Target, an HNH endonuclease from Citrobacter: MSLTKIKEVNEALERIREKITLVNDQLLDNETGNPIETTTNKECYTHFIFEGLRFSYHRVVFYLHSGLWPEIVDHIDRNRYNNHPSNLRAATKAENNRNKSKQENATSVYKGVSYHKGSGKWQASITFNGMRKHLGYFTKPEEAARAYDIYAVICFREFAVINNHAETARILDLAKERMIEQRKLEKALSPDE

Starting nanobody, numbered sequentially along the chain: QVKLEESGGGLVQAGGSLRLSCAASGSTSSINFMGWFRQAPGKEREFVADINSFGTVIYYADSVKGRFTIYRDNYKNTVYLQMNSLKPEDTAVYYCNAQLFARRKDYWGQGTQVTVSS

A model of the two together, with the target as the first chain:
């Protein structure tokens, strides 16, 4: 996906948060108080158009509920008309296809996050300038996603693509704090300065 | 830490209305959802309604849909539960609840009694 398209989607998600309210499983237009206009395809997936972009209904429900925008959101009970957040989970392409029963590595629904089978925990990592940096192990994938988001802002600044759009301001603040702490450590290890 | 103070409970006739308030203080920036649970005598505590910190995500139990409205004050860390068309089965102690980001320990108010007479 191009950087221009990524920025366009990120901006639309922010305006969705401003203009749409989730009440149970319904997306309501804040201006009218009515359900948003939707279309359901023959495979029972519902979508809508917002600012010229097509959005999957259940992905937006999950986004408003969780603050996260994973690549795939799955219906737990396999009823694609049941878009209540309790029936939605982040999923990998492998889980969605159900063809990868022998694959040992866990695939992640969040950027920079993978399951570590040996520890039973979620690992966060980031690649920057060809170098992979391990960011830690976490009991929940959402915690690993947050750690990735902080470091993505540090590495990529204005070009960062983060998992947790709902906490963008907080992620920016934490990234700034981390950079200040890193500079203090670097100065302490370099007495010539 | 988070402290929750409820108010607005009382005695009301069936069909009447009541508004509960819950004010949060302390480390309120970490709150993801605030809302209400209730517990009738001899029953389990049950979910009633909650609303996220931005006011953009709202959940209702099926038993209160269309009768109760949850909302928040933009100037305060206060959440309100407007209860209309009250029934005797709504009689319970209502507890304010705050759920934090990362879903660690919830915070609870002391509870406020709502009694609906027939």
């Amino acid at each position: 996906m191009s950087l221009t398209k990524i920025k366009e989607v990120n901006e639309a998600l922010e305006r969705i948060r401003e203009k749409i309210t989730l009440v149970n499983d319904q997306l309501l237009d804040n201006e009218t108080g009515n359900p948003i206009e939707t279309t359901t395809n023959k495979e029972c997936y519902t979508h809508f158009i917002f600012e010229g972009l097509r959005f999957s209904y259940h992905r937006v429900v999950f986004y408003l509920h969780s603050g996260l925008w994973p690549e795939i959101v799955d219906h737990i009970d396999r009823n694609r008309y049941n878009n209540h957040p309790s029936n939605l989970r982040a999923a990998t392409k492998a889980e969605n296809n159900r063809n990868k029963s022998k694959q040992e590595n866990a695939t992640s629904v969040y950027k920079g996050v993978s399951y570590h089978k040996g520890s039973g925990k979620w690992q966060a990592s980031i690649t920057f300038n060809g170098m992979r940096k391990h960011l830690g192990y976490f009991t929940k994938p959402e915690e690993a996603a947050r750690a990735y988001d902080i470091y993505a802002v540090i590495c990529f600044r204005e070009f960062a693509v983060i998992n947790n759009h709902a906490e963008t301001a907080r992620i920016l603040d934490l990234a700034k704090e981390r950079m200040i702490e890193q500079r203090k450590l670097e100065k302490a290890l370099s007495p010539d300065e | 830490q988070v402290k929750l103070e409820e108010s607005g409970g009382g005695l009301v006739q069936a069909g009447g209305s009541l508004r509960l308030s819950c004010a949060a203080s302390g480390s309120t920036s970490s709150i993801n959802f605030m809302g209400w649970f209730r517990q009738a005598p001899g029953k389990e505590r049950e979910f009633v309604a909650d609303i996220n910190s931005f006011g953009t995500v709202i959940y209702y139990a099926d038993s209160v849909k269309g009768r109760f409205t949850i909302y928040r004050d933009n100037y305060k860390n206060t959440v309100y539960l407007q209860m209309n068309s009250l029934k005797p089965e709504d009689t319970a102690v209502y507890y304010c609840n705050a759920q934090l980001f990362a879903r660690r320990k919830d915070y609870w108010g002391q509870g406020t009694q709502v009694t609906v007479s027939s």

All structures and binding outcomes here are computational estimates, and none has been measured.

## Positions 58 and 59

In the binder's CDR2, Ile58 packs on target Val23 and forms backbone hydrogen bonds with Leu22 and Asn24. Tyr59 lies against target Asn24 and Pro85 and hydrogen-bonds to His65. How does I58M/Y59S change affinity?

Predicted affinity falls sharply, and no reliable pose emerges. Losing both the branched side chain and the ring may unsettle the backbone pairing.

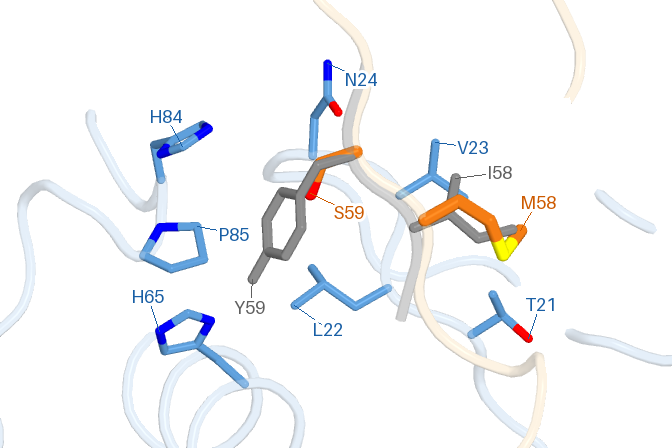
I58M/Y59S is overlaid on the earlier pose near Val23, Asn24 and His65, with old side chains gray, new ones orange and target residues blue. Dashes in these pictures mark polar contacts in a single prediction; the description keeps to bonds found in a majority of the models.

## Positions 58 and 102

I58Q/A102W makes the residue on target Val23 polar and enlarges Ala102, a CDR3 residue with no stable contact. Does it outperform the starting design?

No, it is predicted to do far worse, with no dependable placement. Glutamine may suit valine poorly, though the tryptophan could also be responsible.

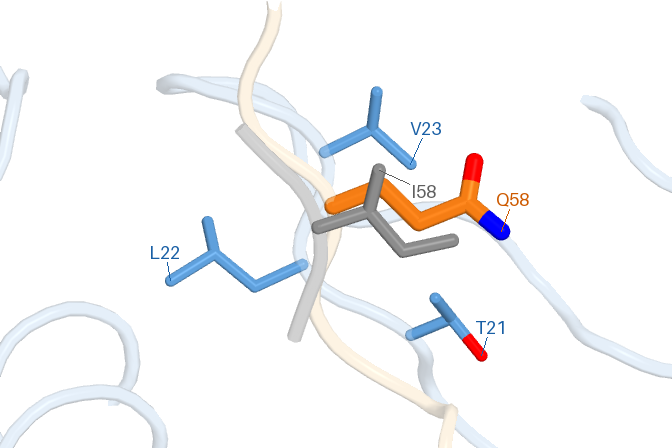
I58Q is overlaid on the earlier pose beside target Thr21, Leu22 and Val23.

## Positions 55 and 59

In CDR2, Gly55 only grazes target Thr21, while Tyr59 bonds to His65. Is binding impaired by G55R/Y59A?

Yes, modelled binding weakens and the pose becomes uncertain. Alanine cannot replace the ring or its hydrogen bond, and the arginine's share is unknown.

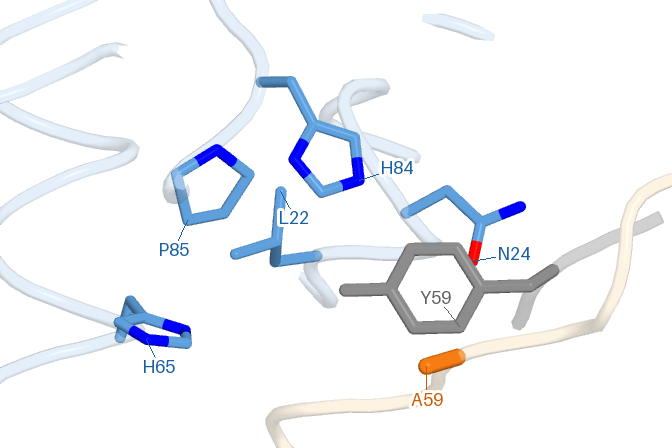
Y59A is shown with target Asn24, His65 and Pro85.

## Positions 56 and 57

CDR2's Thr56 pairs its backbone with target Leu22, and Val57 packs on Leu22 and Leu64. Is T56S/V57L predicted to bind more strongly?

No, it appears much weaker, with no convincing pose. Both mutations remove beta branching, which may help hold this stretch in an extended shape.

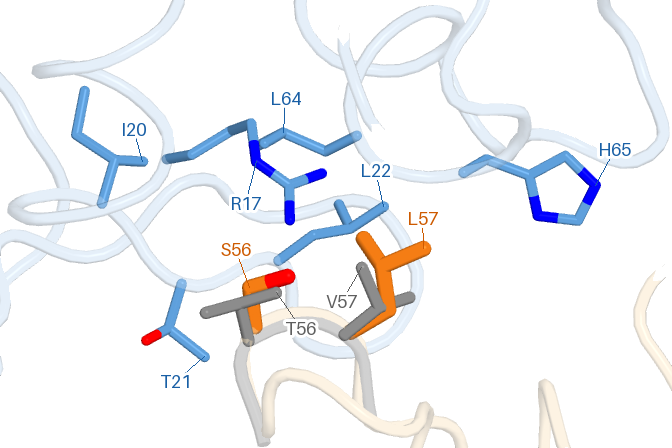
T56S/V57L is overlaid on the earlier pose near target Leu22 and Leu64.

## Positions 102, 104 and 106

Ala102, Arg104 and Asp106 in CDR3 make no lasting target contact. Would A102V/R104F/D106Q help or hurt?

It is predicted to help greatly, and this variant becomes the current lead. The pose shifts, and Phe104 settles against target Val153, Ile154, Arg157, Ala175, Lys176 and Met179. Val102 packs on target Glu158 and bonds through its backbone to Arg157. Gln106 rests on target Ala169 and Leu172, hydrogen-bonding to Asp173 and the Ala169 backbone.

Binder Phe33 and Phe47 also reach target His165, while Tyr59 leaves Pro85. Replacing charges with groups suited to this largely nonpolar helical surface probably contributes, but no mutation can be credited alone.

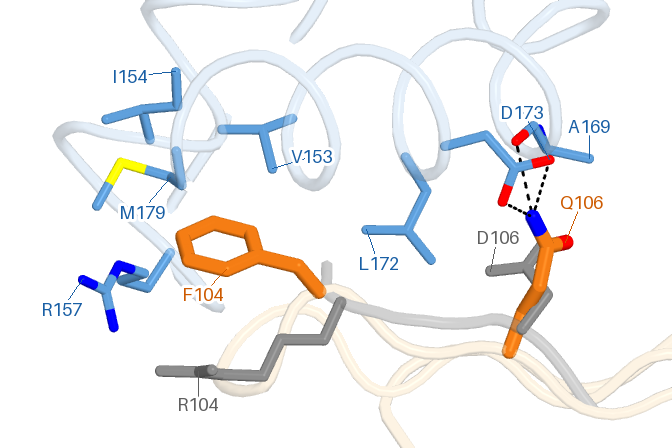
R104F/D106Q is shown near target Ile154, Leu172 and Asp173, with the old binder overlaid on the new pose.

## Positions 59 and 102

Binder Tyr59 now touches target Asn24, His65 and His165, and Val102 meets Arg157 and Glu158. What does Y59M/V102T do to affinity?

It probably lowers it. In a shifted pose, Met59 packs on target Leu22, Asn24, His65 and Pro85 but lacks the hydrogen bond, and Thr102 only brushes Val161 and Ile162. Binder Phe33 and Asp50 stop packing on His165, suggesting that the loss spreads beyond the mutated sites.

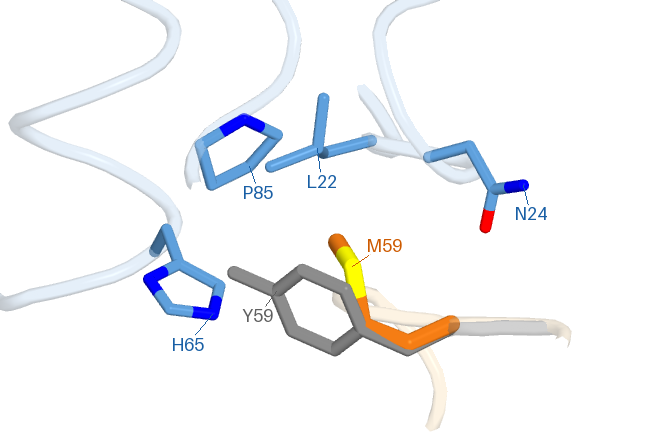
Y59M is shown near target Asn24, His65 and Pro85, with the old binder overlaid on the new pose.

## Positions 33 and 101

Phe33 in CDR1 packs on target His165, and Phe101 in CDR3 on Arg157, Glu158 and Leu172. Does F33M/F101S beat the current lead?

No, it underperforms in the prediction. Met33 scarcely reaches His165, and Ser101 keeps only Glu158. The rings likely cover surface that these replacements cannot.

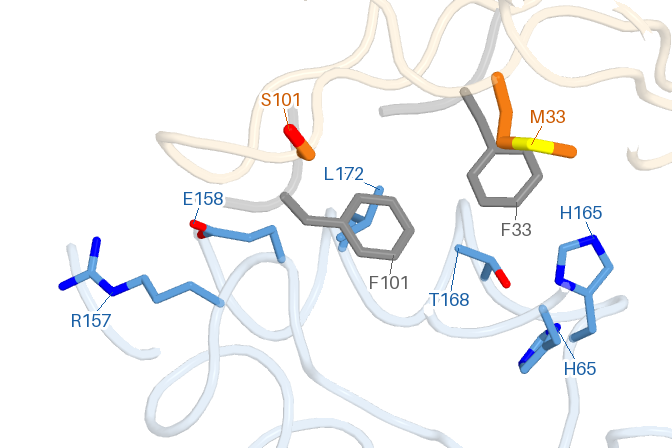
F33M/F101S is shown with target Arg157, Glu158, His165 and Leu172.

## Positions 50 and 56

CDR2's Asp50 hydrogen-bonds to target His165. Thr56 now touches target Arg17 and Leu64 as well as pairing with Leu22. Does D50N/T56H impair binding?

Yes, severely in the model, which finds no trustworthy pose. Asparagine may partner the histidine less well, or a ring at 56 may crowd the paired backbones.

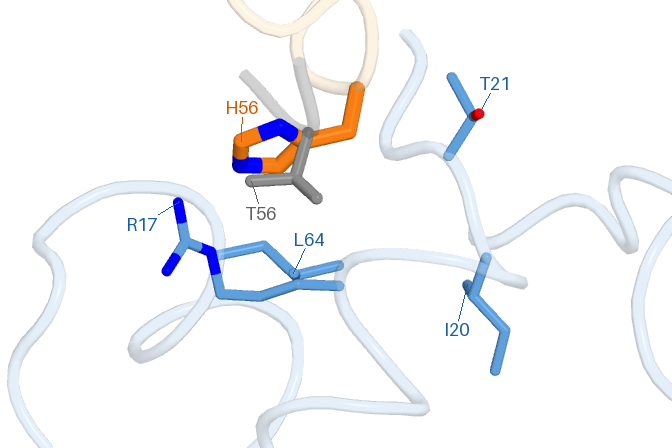
T56H is shown with target Arg17, Thr21 and Leu64.

## Positions 58, 59 and 106

Binder Ile58 pairs with the target strand, Tyr59 bonds to His65, and Gln106 bonds to Ala169 and Asp173. Is I58T/Y59R/Q106L expected to bind more tightly?

No, it looks far weaker and has no settled pose. Threonine keeps the branching at 58, but leucine cannot make glutamine's hydrogen bonds and arginine replaces a ring with a charge. Any of the three could matter.

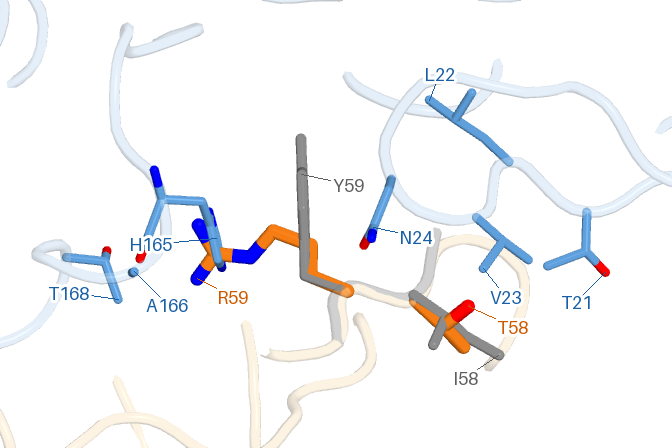
I58T/Y59R is overlaid on the earlier pose near target Val23, Asn24 and His165.

## Positions 55, 102 and 104

Binder Gly55 skims target Thr21, Val102 bonds to Arg157, and Phe104 covers the patch around Ile154 and Met179. Would G55S/V102L/F104T help or hurt the interaction?

It is expected to hurt badly. Ser55 still only skims Thr21, but the pose shifts, Leu102 moves to target Ala160 and Ile162, and Thr104 has no stable contact. Threonine is probably too small and polar for the patch.

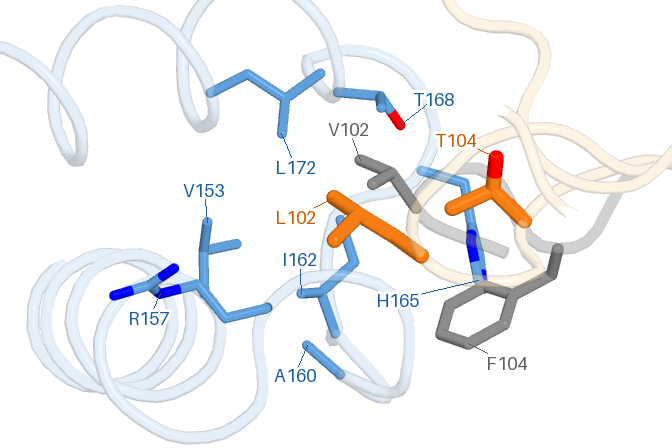
V102L/F104T is shown near target Arg157, Ala160 and Ile162, with the old binder overlaid on the new pose.

## Positions 52, 58 and 104

CDR2's Asn52 hydrogen-bonds to the backbone of target Leu64, Ile58 lies along the strand, and Phe104 sits on the helical patch. How does N52R/I58G/F104H affect affinity?

Computed affinity drops steeply, and no credible pose remains. Glycine may loosen the pairing while histidine makes the ring at 104 more polar, so both regions could be disturbed.

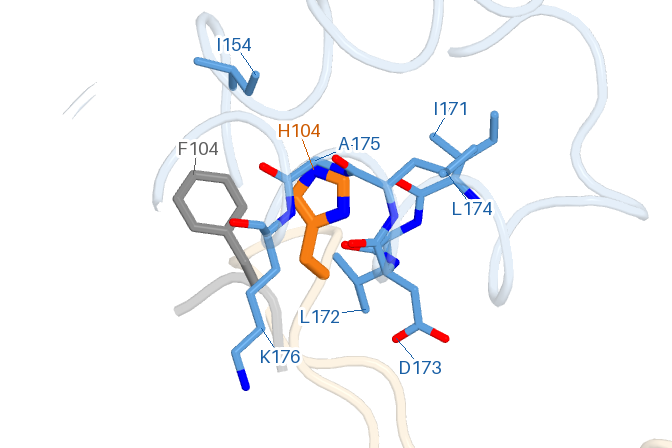
F104H is overlaid on the earlier pose near target Ile154, Leu172 and Ala175.

## Positions 54 and 99

Phe54 in CDR2 packs on target Arg17. Gln99 in CDR3 touches target Thr168 and Leu172 and hydrogen-bonds to the former. Does F54G/Q99R outperform the current lead?

Yes, by a wide predicted margin, and it takes over as the lead. Gly54 has no regular contact, and Arg99 keeps the packing without the hydrogen bond. Binder Tyr59 gains target His84 and Pro85, while Thr56 loses Arg17 and Leu64. Removing the ring may let CDR2 settle differently, but the contacts do not clearly explain the gain.

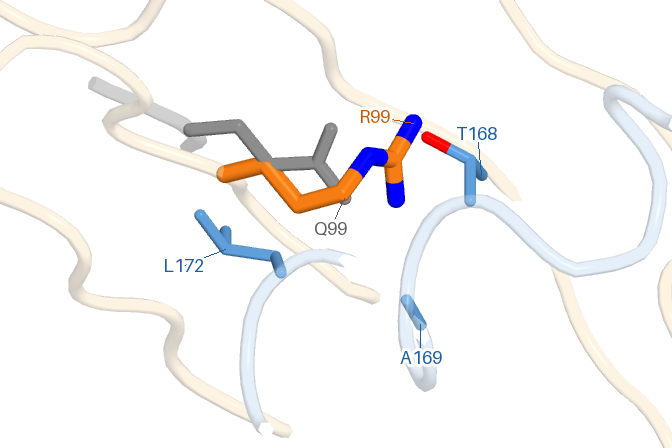
Q99R is shown with target Thr168, Ala169 and Leu172.

## Positions 102 and 104

Binder Val102 bonds through its backbone to target Arg157, and Phe104's patch now includes Leu172. Is binding impaired by V102A/F104R, which restores both starting residues?

Yes, the predicted loss is large. Ala102 keeps the backbone bond. Arg104 retains some packing and bonds to the backbone of target Ile154, but loses Ala175 and Lys176 and sits close to Arg157. Charge repulsion and poorer nonpolar coverage are likely causes.

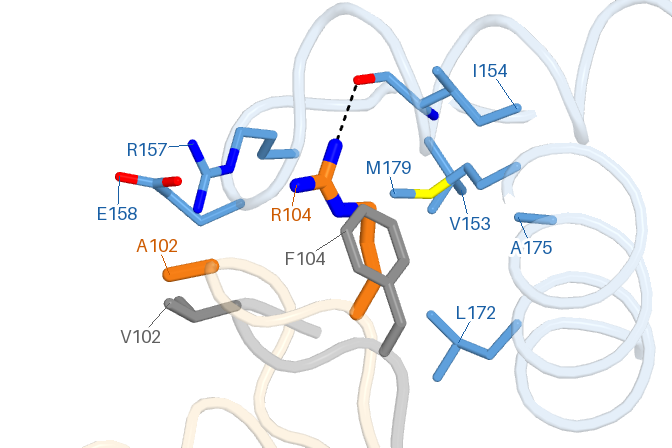
V102A/F104R is shown with target Ile154, Arg157 and Met179.

## Positions 33, 59 and 102

Binder Phe33 rests on target His165, Tyr59 bonds to His65 and reaches His84 and Pro85, and Val102 bonds to Arg157. Is F33L/Y59F/V102A predicted to bind more strongly?

No, it appears to bind much more weakly. Ala102 keeps its bond, but Leu33 hardly meets His165, and Phe59 loses the hydrogen bond along with His84 and Pro85. The tyrosine hydroxyl may matter, although it is not tested alone.

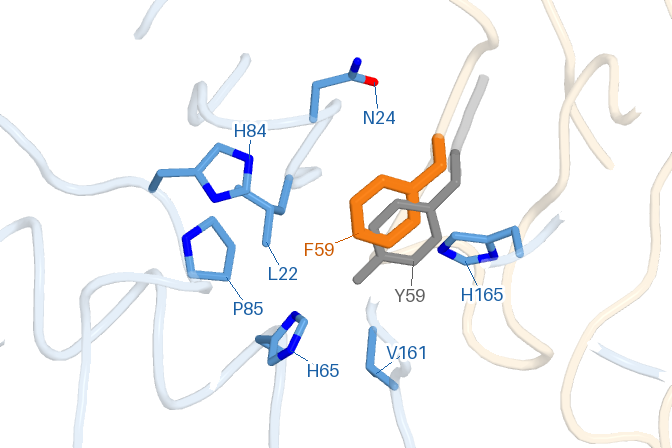
Y59F is shown with target His65, His84, Pro85 and His165.

## Positions 58, 102 and 106

Binder Ile58 packs on target Thr21 and Val23, Val102 bonds to Arg157, and Gln106 to Ala169 and Asp173. Would the large aromatics of I58W/V102Y/Q106W help or hurt?

They are predicted to hurt considerably, leaving no clear pose. These sites may lack room for so much bulk.

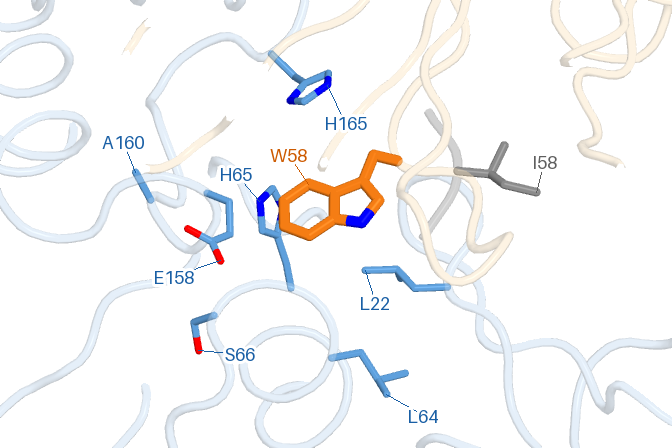
I58W is overlaid on the earlier pose, with target Leu22, Leu64 and His65 drawn.

## Positions 101 and 105

In CDR3, Phe101 packs on target Val153, Arg157, Glu158 and Leu172, while Lys105 just brushes Leu172. How does F101H/K105I change affinity?

It probably lowers it a great deal. His101 keeps only Glu158, and Ile105 remains peripheral. As with serine earlier, a more polar residue at 101 seems unable to hold the nonpolar contacts.

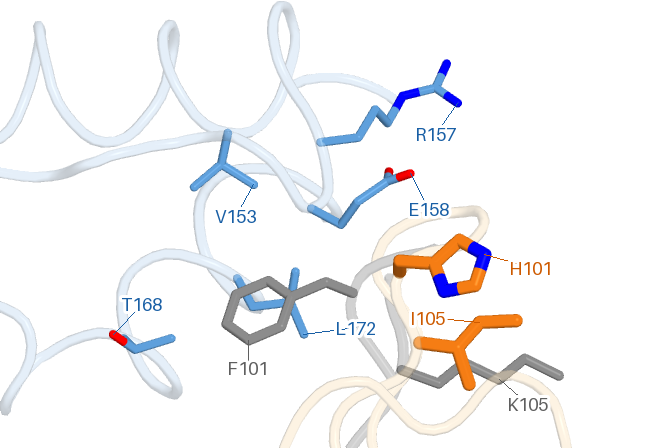
F101H/K105I is shown with target Val153, Arg157, Glu158 and Leu172.

## Positions 99 and 104

Binder Arg99 lies on target Thr168 and Leu172, with Phe104 on the adjoining patch. Does R99G/F104R improve on the current lead?

No, it falls far behind in the prediction, without a reliable pose. Glycine removes the packing side chain, and arginine at 104 may again be repelled by target Arg157.

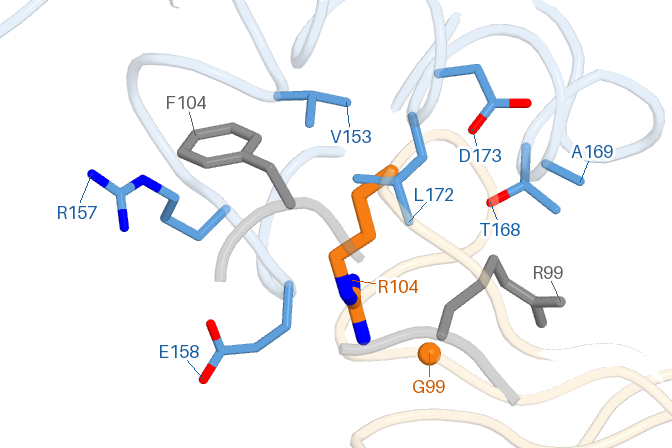
R99G/F104R is overlaid on the earlier pose near target Arg157, Thr168 and Leu172.

## Positions 32 and 55

Asn32 in CDR1 packs on target Glu158, and binder Gly55 lightly touches Thr21. Does N32S/G55P impair binding?

No, predicted binding improves, and both mutations are kept. Ser32 stays on Glu158, while Pro55 packs on target Arg17. Proline may also stiffen the loop, though its effect cannot be separated from the serine's.

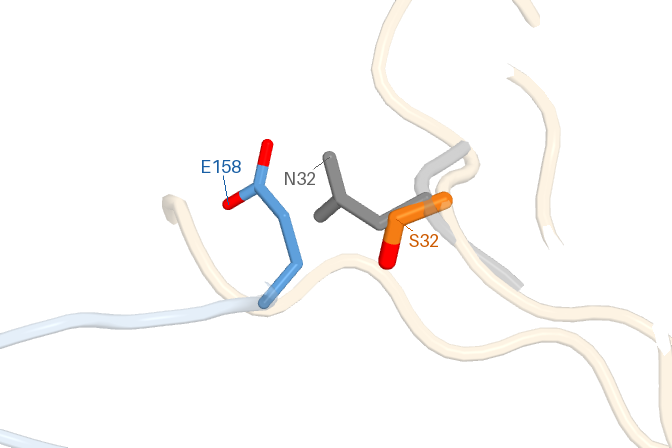
N32S is shown with target Glu158.

## What the predictions favor

The best design carries N32S/F54G/G55P/Q99R/A102V/R104F/D106Q and has a confidently modelled interface, with predicted binding far above the start.

Final sequence: QVKLEESGGGLVQAGGSLRLSCAASGSTSSISFMGWFRQAPGKEREFVADINSGPTVIYYADSVKGRFTIYRDNYKNTVYLQMNSLKPEDTAVYYCNARLFVRFKQYWGQGTQVTVSS

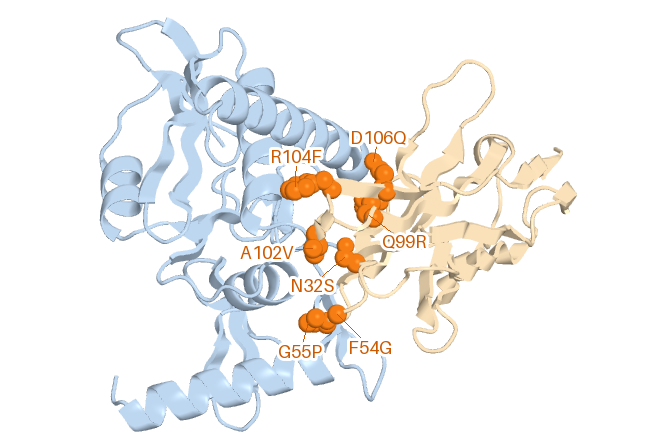
The final complex shows the target in pale blue, the binder in pale orange and side chains changed from the start as orange spheres.

Along the target strand, the predictions favor backbone pairing with Leu22 and Asn24, supported by the binder's beta-branched Thr56, Val57 and Ile58. Tyrosine suits position 59, where it both packs and hydrogen-bonds to target His65. Binder Phe33, Phe47 and Asp50 gather around target His165.

On the helical surface, they favor phenylalanines at binder positions 101 and 104, against target Val153, Arg157 and Leu172. Compact Val102 bonds through its backbone to Arg157, Gln106 offers a neutral hydrogen-bonding partner to Asp173, and Arg99 lies across Thr168 and Leu172. The edge of CDR2 accommodates Gly54 and Pro55.

The models argue against positive charge at 104, small or polar replacements for the interface rings, added bulk at 58 or 102, and disruption of positions 56 to 59. Because every variant combines mutations, these preferences remain inferences.